# Nanobody variants against a nucleotidyltransferase domain-containing protein

The target was a nucleotidyltransferase domain-containing protein from Eubacteriales.

Target sequence: MNDLKPALAQLAKDCGARKLVLFGSRARGDNRPRSDIDLAVFGMPEEHQTRFWCGMDDLPTLLKYDVVFVDDYTSPELLAEIDRDGVILYENQTR

Starting nanobody, numbered sequentially rather than by an antibody scheme: AVQLQASGGGFVQPGGSLRLSCAASGFTFNLHPMGWFRQAPGKEREFVSSITSLGGITNYADSVKGRFTISRDNSKNTVYLQMNSLRAEDTATYYCAKEDLGSGYGEYVYWGQGTQVTVSS

Predicted starting complex, target first:
Amino acid sequence: MNDLKPALAQLAKDCGARKLVLFGSRARGDNRPRSDIDLAVFGMPEEHQTRFWCGMDDLPTLLKYDVVFVDDYTSPELLAEIDRDGVILYENQTR
Amino acid sequence: AVQLQASGGGFVQPGGSLRLSCAASGFTFNLHPMGWFRQAPGKEREFVSSITSLGGITNYADSVKGRFTISRDNSKNTVYLQMNSLRAEDTATYYCAKEDLGSGYGEYVYWGQGTQVTVSS
């Protein structure tokens, strides 16, 4: 998992995300070794989201991804979960 | 419960300096951009400064550029505003604010009473 974080951060940057956040059990540190990778993606243009998925599939892991592209319809309950547990992997350095 | 406790205000002569602090609790601080706003009596609340979650980007209102510096310490859950070369027009109540996680950047939540800054000759 820790060796995937820089690759995920670079991929999110290349796809135009404003922020990439790891949440769920892996962010808390109470995950099983095979637990899914829960990611919240903020501000990625819709036209780059397929590229992001394809890029993740090319990374050297057999783990499954559970990705939320955060938008205006994302539930307050899910946003609270992300806030409670989240660990930032990438934040855009430009406006 | 989200709490934002601003402090460090006071009475200062023109040209003086103050440093405001804002202690944050009740949320994961390093996931949220933070900002400072101010409101003088009889005026609308105005933006002063903002800083991104990791501190890589700062913004300032034109009226304070070059005089004020925003910073944050994510290990202490605290955001700061260093105010130099203070002027009478800087007199206001200063509020720190937290940006919500949603997809709409720029939405800030104000908590608490703020801290009074008074600049008087």
């Amino acid at each position: 998992m820790n060796d995937l974080k820089p690759a995920l951060a670079q991929l999110a940057k290349d796809c135009g995300a404003r922020k990439l956040v790891l949440f769920g059990s892996r962010a808390r540190g109470d995950n099983r070794p095979r637990s899914d990778i829960d990611l919240a993606v903020f501000g990625m243009p819709e036209e780059h989201q397929t590229r992001f998925w394809c890029g993740m599939d090319d990374l050297p892991t057999l783990l499954k991804y559970d990705v939320v592209f955060v938008d205006d319809y994302t539930s307050p309950e899910l946003l609270a979960e992300i806030d409670r547990d989240g660990v930032i992997l990438y934040e855009n350095q430009t406006r | 419960a989200v709490q934002l406790q601003a402090s460090g205000g006071g009475f200062v002569q023109p040209g003086g300096s103050l440093r405001l602090s804002c202690a944050a609790s009740g949320f994961t601080f390093n996931l949220h951009p933070m900002g400072w706003f101010r409101q003088a009596p009889g005026k609308e609340r105005e933006f002063v400064s903002s800083i991104t979650s990791l501190g890589g980007i700062t913004n300032y209102a034109d009226s304070v550029k070059g005089r004020f510096t925003i910073s944050r310490d994510n290990s202490k859950n605290t955001v700061y505003l260093q105010m130099n070369s203070l002027r009478a027009e800087d007199t206001a109540t200063y509020y720190c604010a937290k940006e919500d996680l949603g997809s709409g950047y720029g939405e800030y939540v104000y908590w608490g009473q703020g801290t009074q800054v008074t600049v008087s000759s």

Every verdict on binding is a prediction from a modelled interface, with structures and outcomes alike computed, not measured.

## Round 1: N30S

Under N30S, predicted affinity held steady. Asparagine and serine at this CDR1 position both only grazed target I88, so there was probably little to lose. The starting nanobody remained the working design.

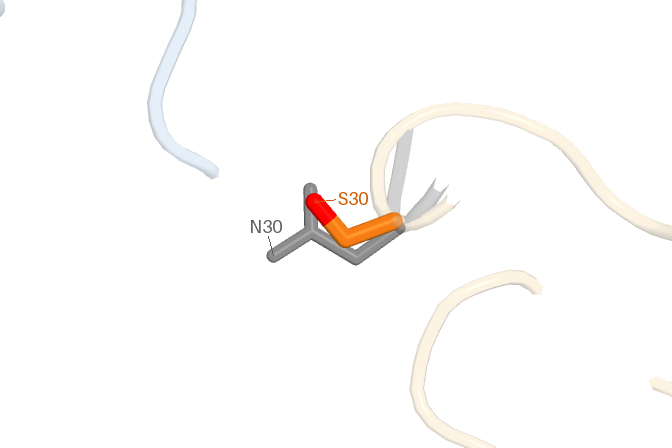
N30S, with the old side chain gray and the new one orange; target residues, blue in these close-ups, are too distant to appear here. Throughout, dashed lines are the polar contacts of just the one model drawn; a bond that most other predictions lack is treated as absent in the text.

## Round 2: I57V and L101I

The computed verdict on I57V with L101I was a severely impaired binder. Binder I57 had rested against target Q93, T94 and R95, and binder L101 against target F42, I82 and D83. The variant could not be placed reliably. Both replacements stayed hydrophobic, suggesting that length or branching mattered at one site or both.

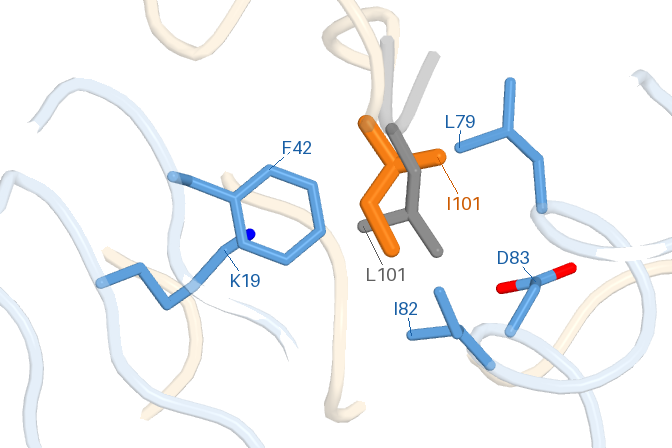
L101I with target K19, F42, L79, I82 and D83.

## Round 3: G55Y and I57H

The G55Y/I57H variant showed far poorer predicted binding. In CDR2, G55 had only brushed target E91, while I57 lay along the target's C-terminal tail. No dependable complex emerged. Losing glycine's backbone freedom or introducing a polar ring at 57 could each have been responsible.

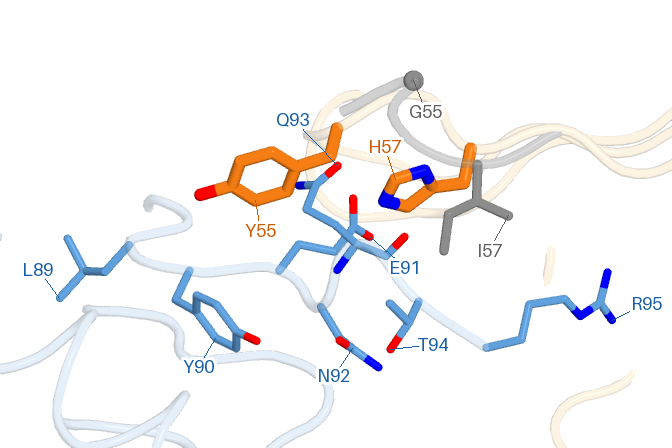
G55Y and I57H laid onto the earlier pose, with target L89 through R95.

## Round 4: L31V and Y105D

L31V with Y105D was predicted to bind far worse than the working design. Binder L31 had nestled among target V21, D83, G86 and I88, and binder Y105 had leaned on target R18. The new geometry was uncertain, but either shorter side chain may have given up useful packing.

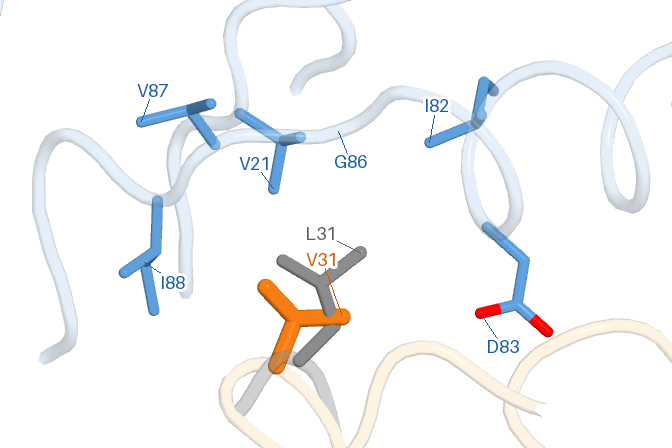
L31V laid onto the earlier pose, with target V21, I82, D83 and G86 through I88.

## Round 5: S103F

Under S103F, predicted affinity went down. This CDR3 serine had no lasting contact with the target, and the variant had no trustworthy placement, so the contacts did not explain the loss.

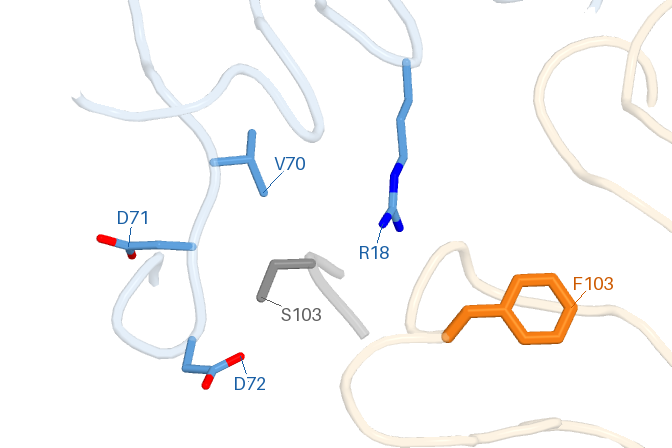
S103F laid onto the earlier pose, with target R18, V70, D71 and D72.

## Round 6: L31S

For L31S, the modelled verdict was a greatly impaired binder. Leucine had covered the patch around target V21 and I88 while its backbone hydrogen-bonded to target K19. No clear binding mode remained. Serine was probably too small and polar for that hydrophobic surface.

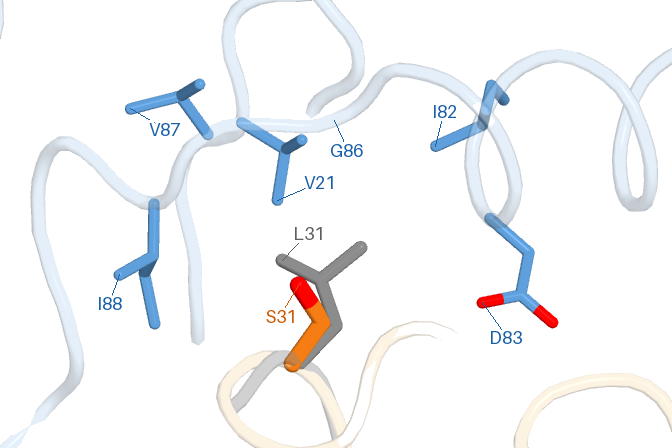
L31S laid onto the earlier pose, with target V21, I82, D83 and G86 through I88.

## Round 7: H32Y and G102F

The H32Y/G102F variant showed much weaker computed binding. Binder H32 had hydrogen-bonded to target D83, and binder G102 had skimmed target V70 and L79. A broken bond or crowding by the larger rings was plausible, but the modelled complex was too uncertain to tell.

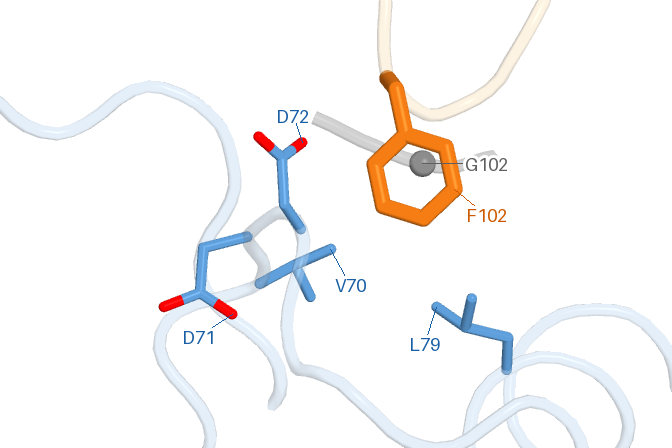
G102F with target V70, D71, D72 and L79.

## Round 8: N30S and P33D

N30S with P33D was predicted to bind better than the working design, and both were carried forward. Binder P33 had scarcely reached target K19, whereas D33 formed salt bridges with target R18 and K19. Elsewhere, binder E99 gained a salt bridge and binder S53 a hydrogen bond to that lysine, and binder T28 added a hydrogen bond to target D83.

Since N30S alone had been neutral, P33D was the likely cause. Pairing with the basic patch apparently outweighed the nearby negative charge of target E91.

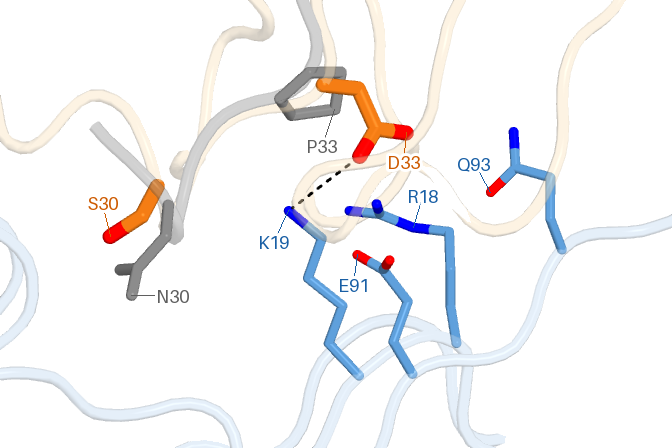
P33D and N30S with target R18, K19, E91 and Q93.

## Round 9: S53Y

Under S53Y, expected affinity fell sharply. The CDR2 serine had hydrogen-bonded to target K19 and E91, with its backbone also engaging E91. The variant found no convincing pose. Tyrosine keeps a hydroxyl, but its ring probably held it too far out for those partners.

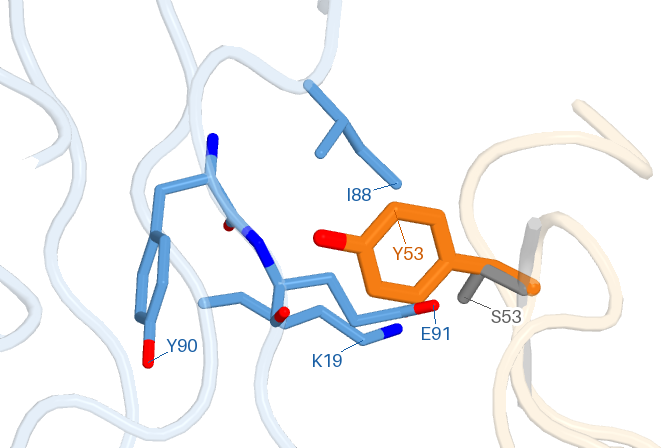
S53Y laid onto the earlier pose, with target K19, I88, Y90 and E91.

## Round 10: T52N

The computed verdict on T52N was a greatly improved binder, and it joined the working design. Binder T52 had hydrogen-bonded to target E91. Asparagine kept that bond, settled against E91 and added a hydrogen bond to the backbone of target N92. Its longer reach and amide group likely let it engage both residues. The gain came despite losing the backbone bond from binder L31 to target K19.

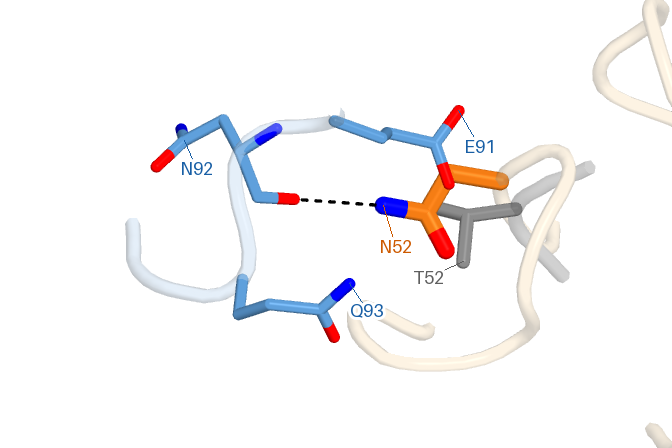
T52N with target E91, N92 and Q93.

## Round 11: N52Y and S53N

The N52Y/S53N variant showed far poorer modelled binding. The original CDR2 pair had bonded to target K19, E91 and N92, and no reliable arrangement replaced that network. Larger side chains may have disrupted it, though neither replacement was tested alone.

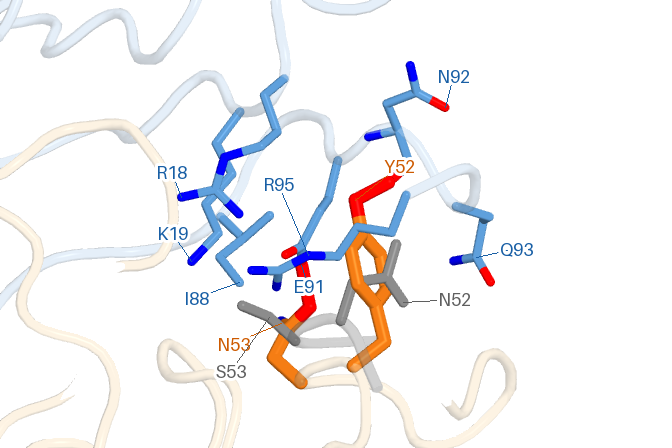
N52Y and S53N with target R18, K19, I88, E91, N92, Q93 and R95.

## Round 12: L31G

L31G was predicted to bind far worse than the working design. It removed the side chain that had contacted target V21, D83, G86 and I88, leaving the pose unresolved. As with serine, lost hydrophobic packing was the likely reason.

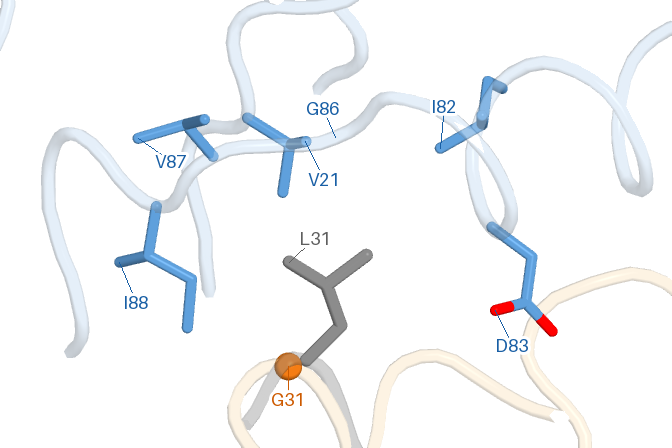
L31G laid onto the earlier pose, with target V21, I82, D83 and G86 through I88.

## Round 13: F27L and G56V

Under F27L with G56V, predicted affinity dropped steeply. Before and after, binder positions 27 and 56 made only glancing contact with target D83 and Q93, respectively. However, binder N52 lost its bond to the backbone of target N92, binder L54 its packing against target I88, and binder I57 its packing against target N92. Binder L31 regained its backbone bond to target K19. The losses suggested a shifted CDR2, without showing which replacement caused it.

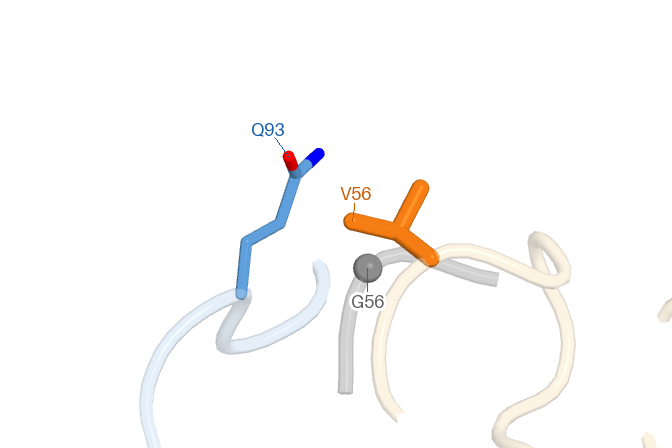
G56V with target Q93.

## Round 14: T28Y

For T28Y, the prediction was a badly impaired binder. This CDR1 threonine had held target D83 through hydrogen bonds involving each residue's backbone. The variant's placement was doubtful, but a bulky ring probably could not reproduce such close-range geometry.

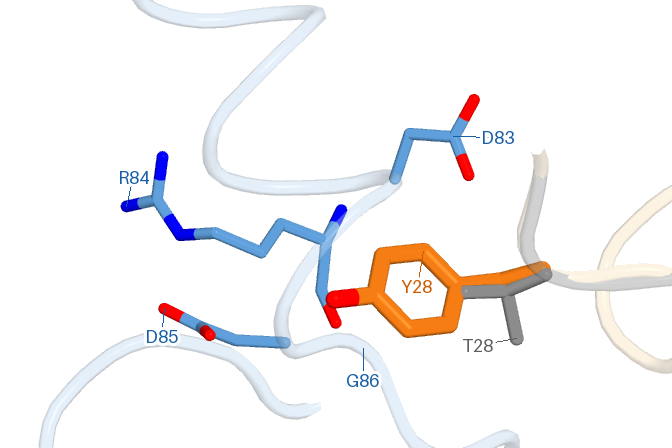
T28Y laid onto the earlier pose, with target D83 through G86.

## Round 15: I57Y and L101V

The I57Y/L101V variant showed much poorer predicted binding. Binder I57 had lain along target N92 through R95, and binder L101 against target F42. No credible pose emerged. Excess bulk at 57, insufficient reach at 101, or both could have been responsible.

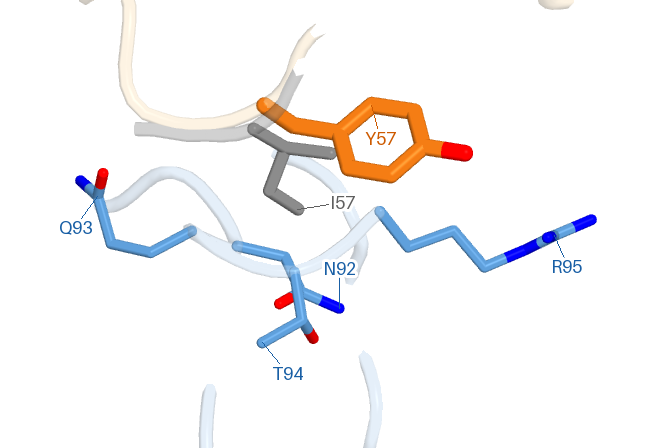
I57Y with target N92 through R95.

## Round 16: Y108L

Y108L was predicted to bind better than the working design and was kept. Neither residue at this CDR3 position held a steady target contact. However, binder G104 gained a backbone-to-backbone hydrogen bond with target G43, and binder L31 recovered its backbone bond to target K19. The effect was presumably indirect, perhaps through the way CDR3 settled.

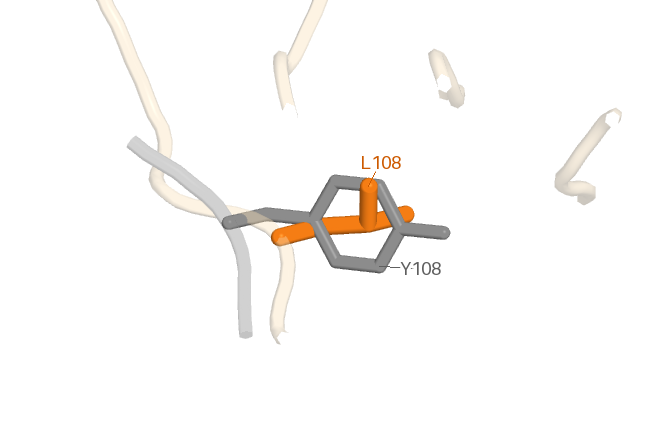
Y108L, with no target residue near enough to be drawn.

## The final design: N30S, P33D, T52N and Y108L

The best design carried these four replacements. It had a confidently modelled interface and was predicted to bind far better than the start.

Final sequence: AVQLQASGGGFVQPGGSLRLSCAASGFTFSLHDMGWFRQAPGKEREFVSSINSLGGITNYADSVKGRFTISRDNSKNTVYLQMNSLRAEDTATYYCAKEDLGSGYGELVYWGQGTQVTVSS

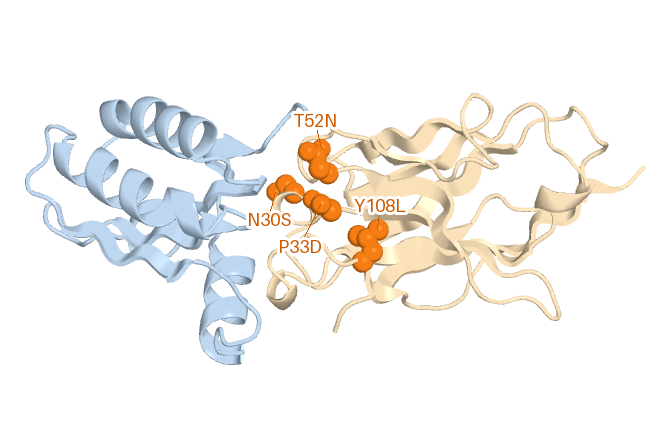
The final complex, with the target pale blue, the binder pale orange and side chains that differ from the start as orange spheres.

## What this target wants from a binder

The predictions favored acidic side chains facing target R18 and K19, supplied by binder D33 and E99. Around target E91 and N92, they favored compact hydrogen-bonding residues, with asparagine at binder position 52 and serine at 53. Binder T28 played a similar part at target D83.

Among hydrophobic contacts, the clearest preference was for binder L31 against target V21 and I88. Binder L54 also met I88, binder I57 followed the target's tail, and binder L101 met target F42. Those three were less firmly established, since 54 was never varied and 57 and 101 changed only in paired replacements. Away from direct contact, leucine was preferred to tyrosine at binder position 108.

The predictions disfavored shrinking binder L31 or placing aromatic rings at binder positions 28, 53 and 103. Every variant replacing binder G55, G56 or G102 also fared far worse, although each carried a second change, so sparse contact did not make a position safe to alter.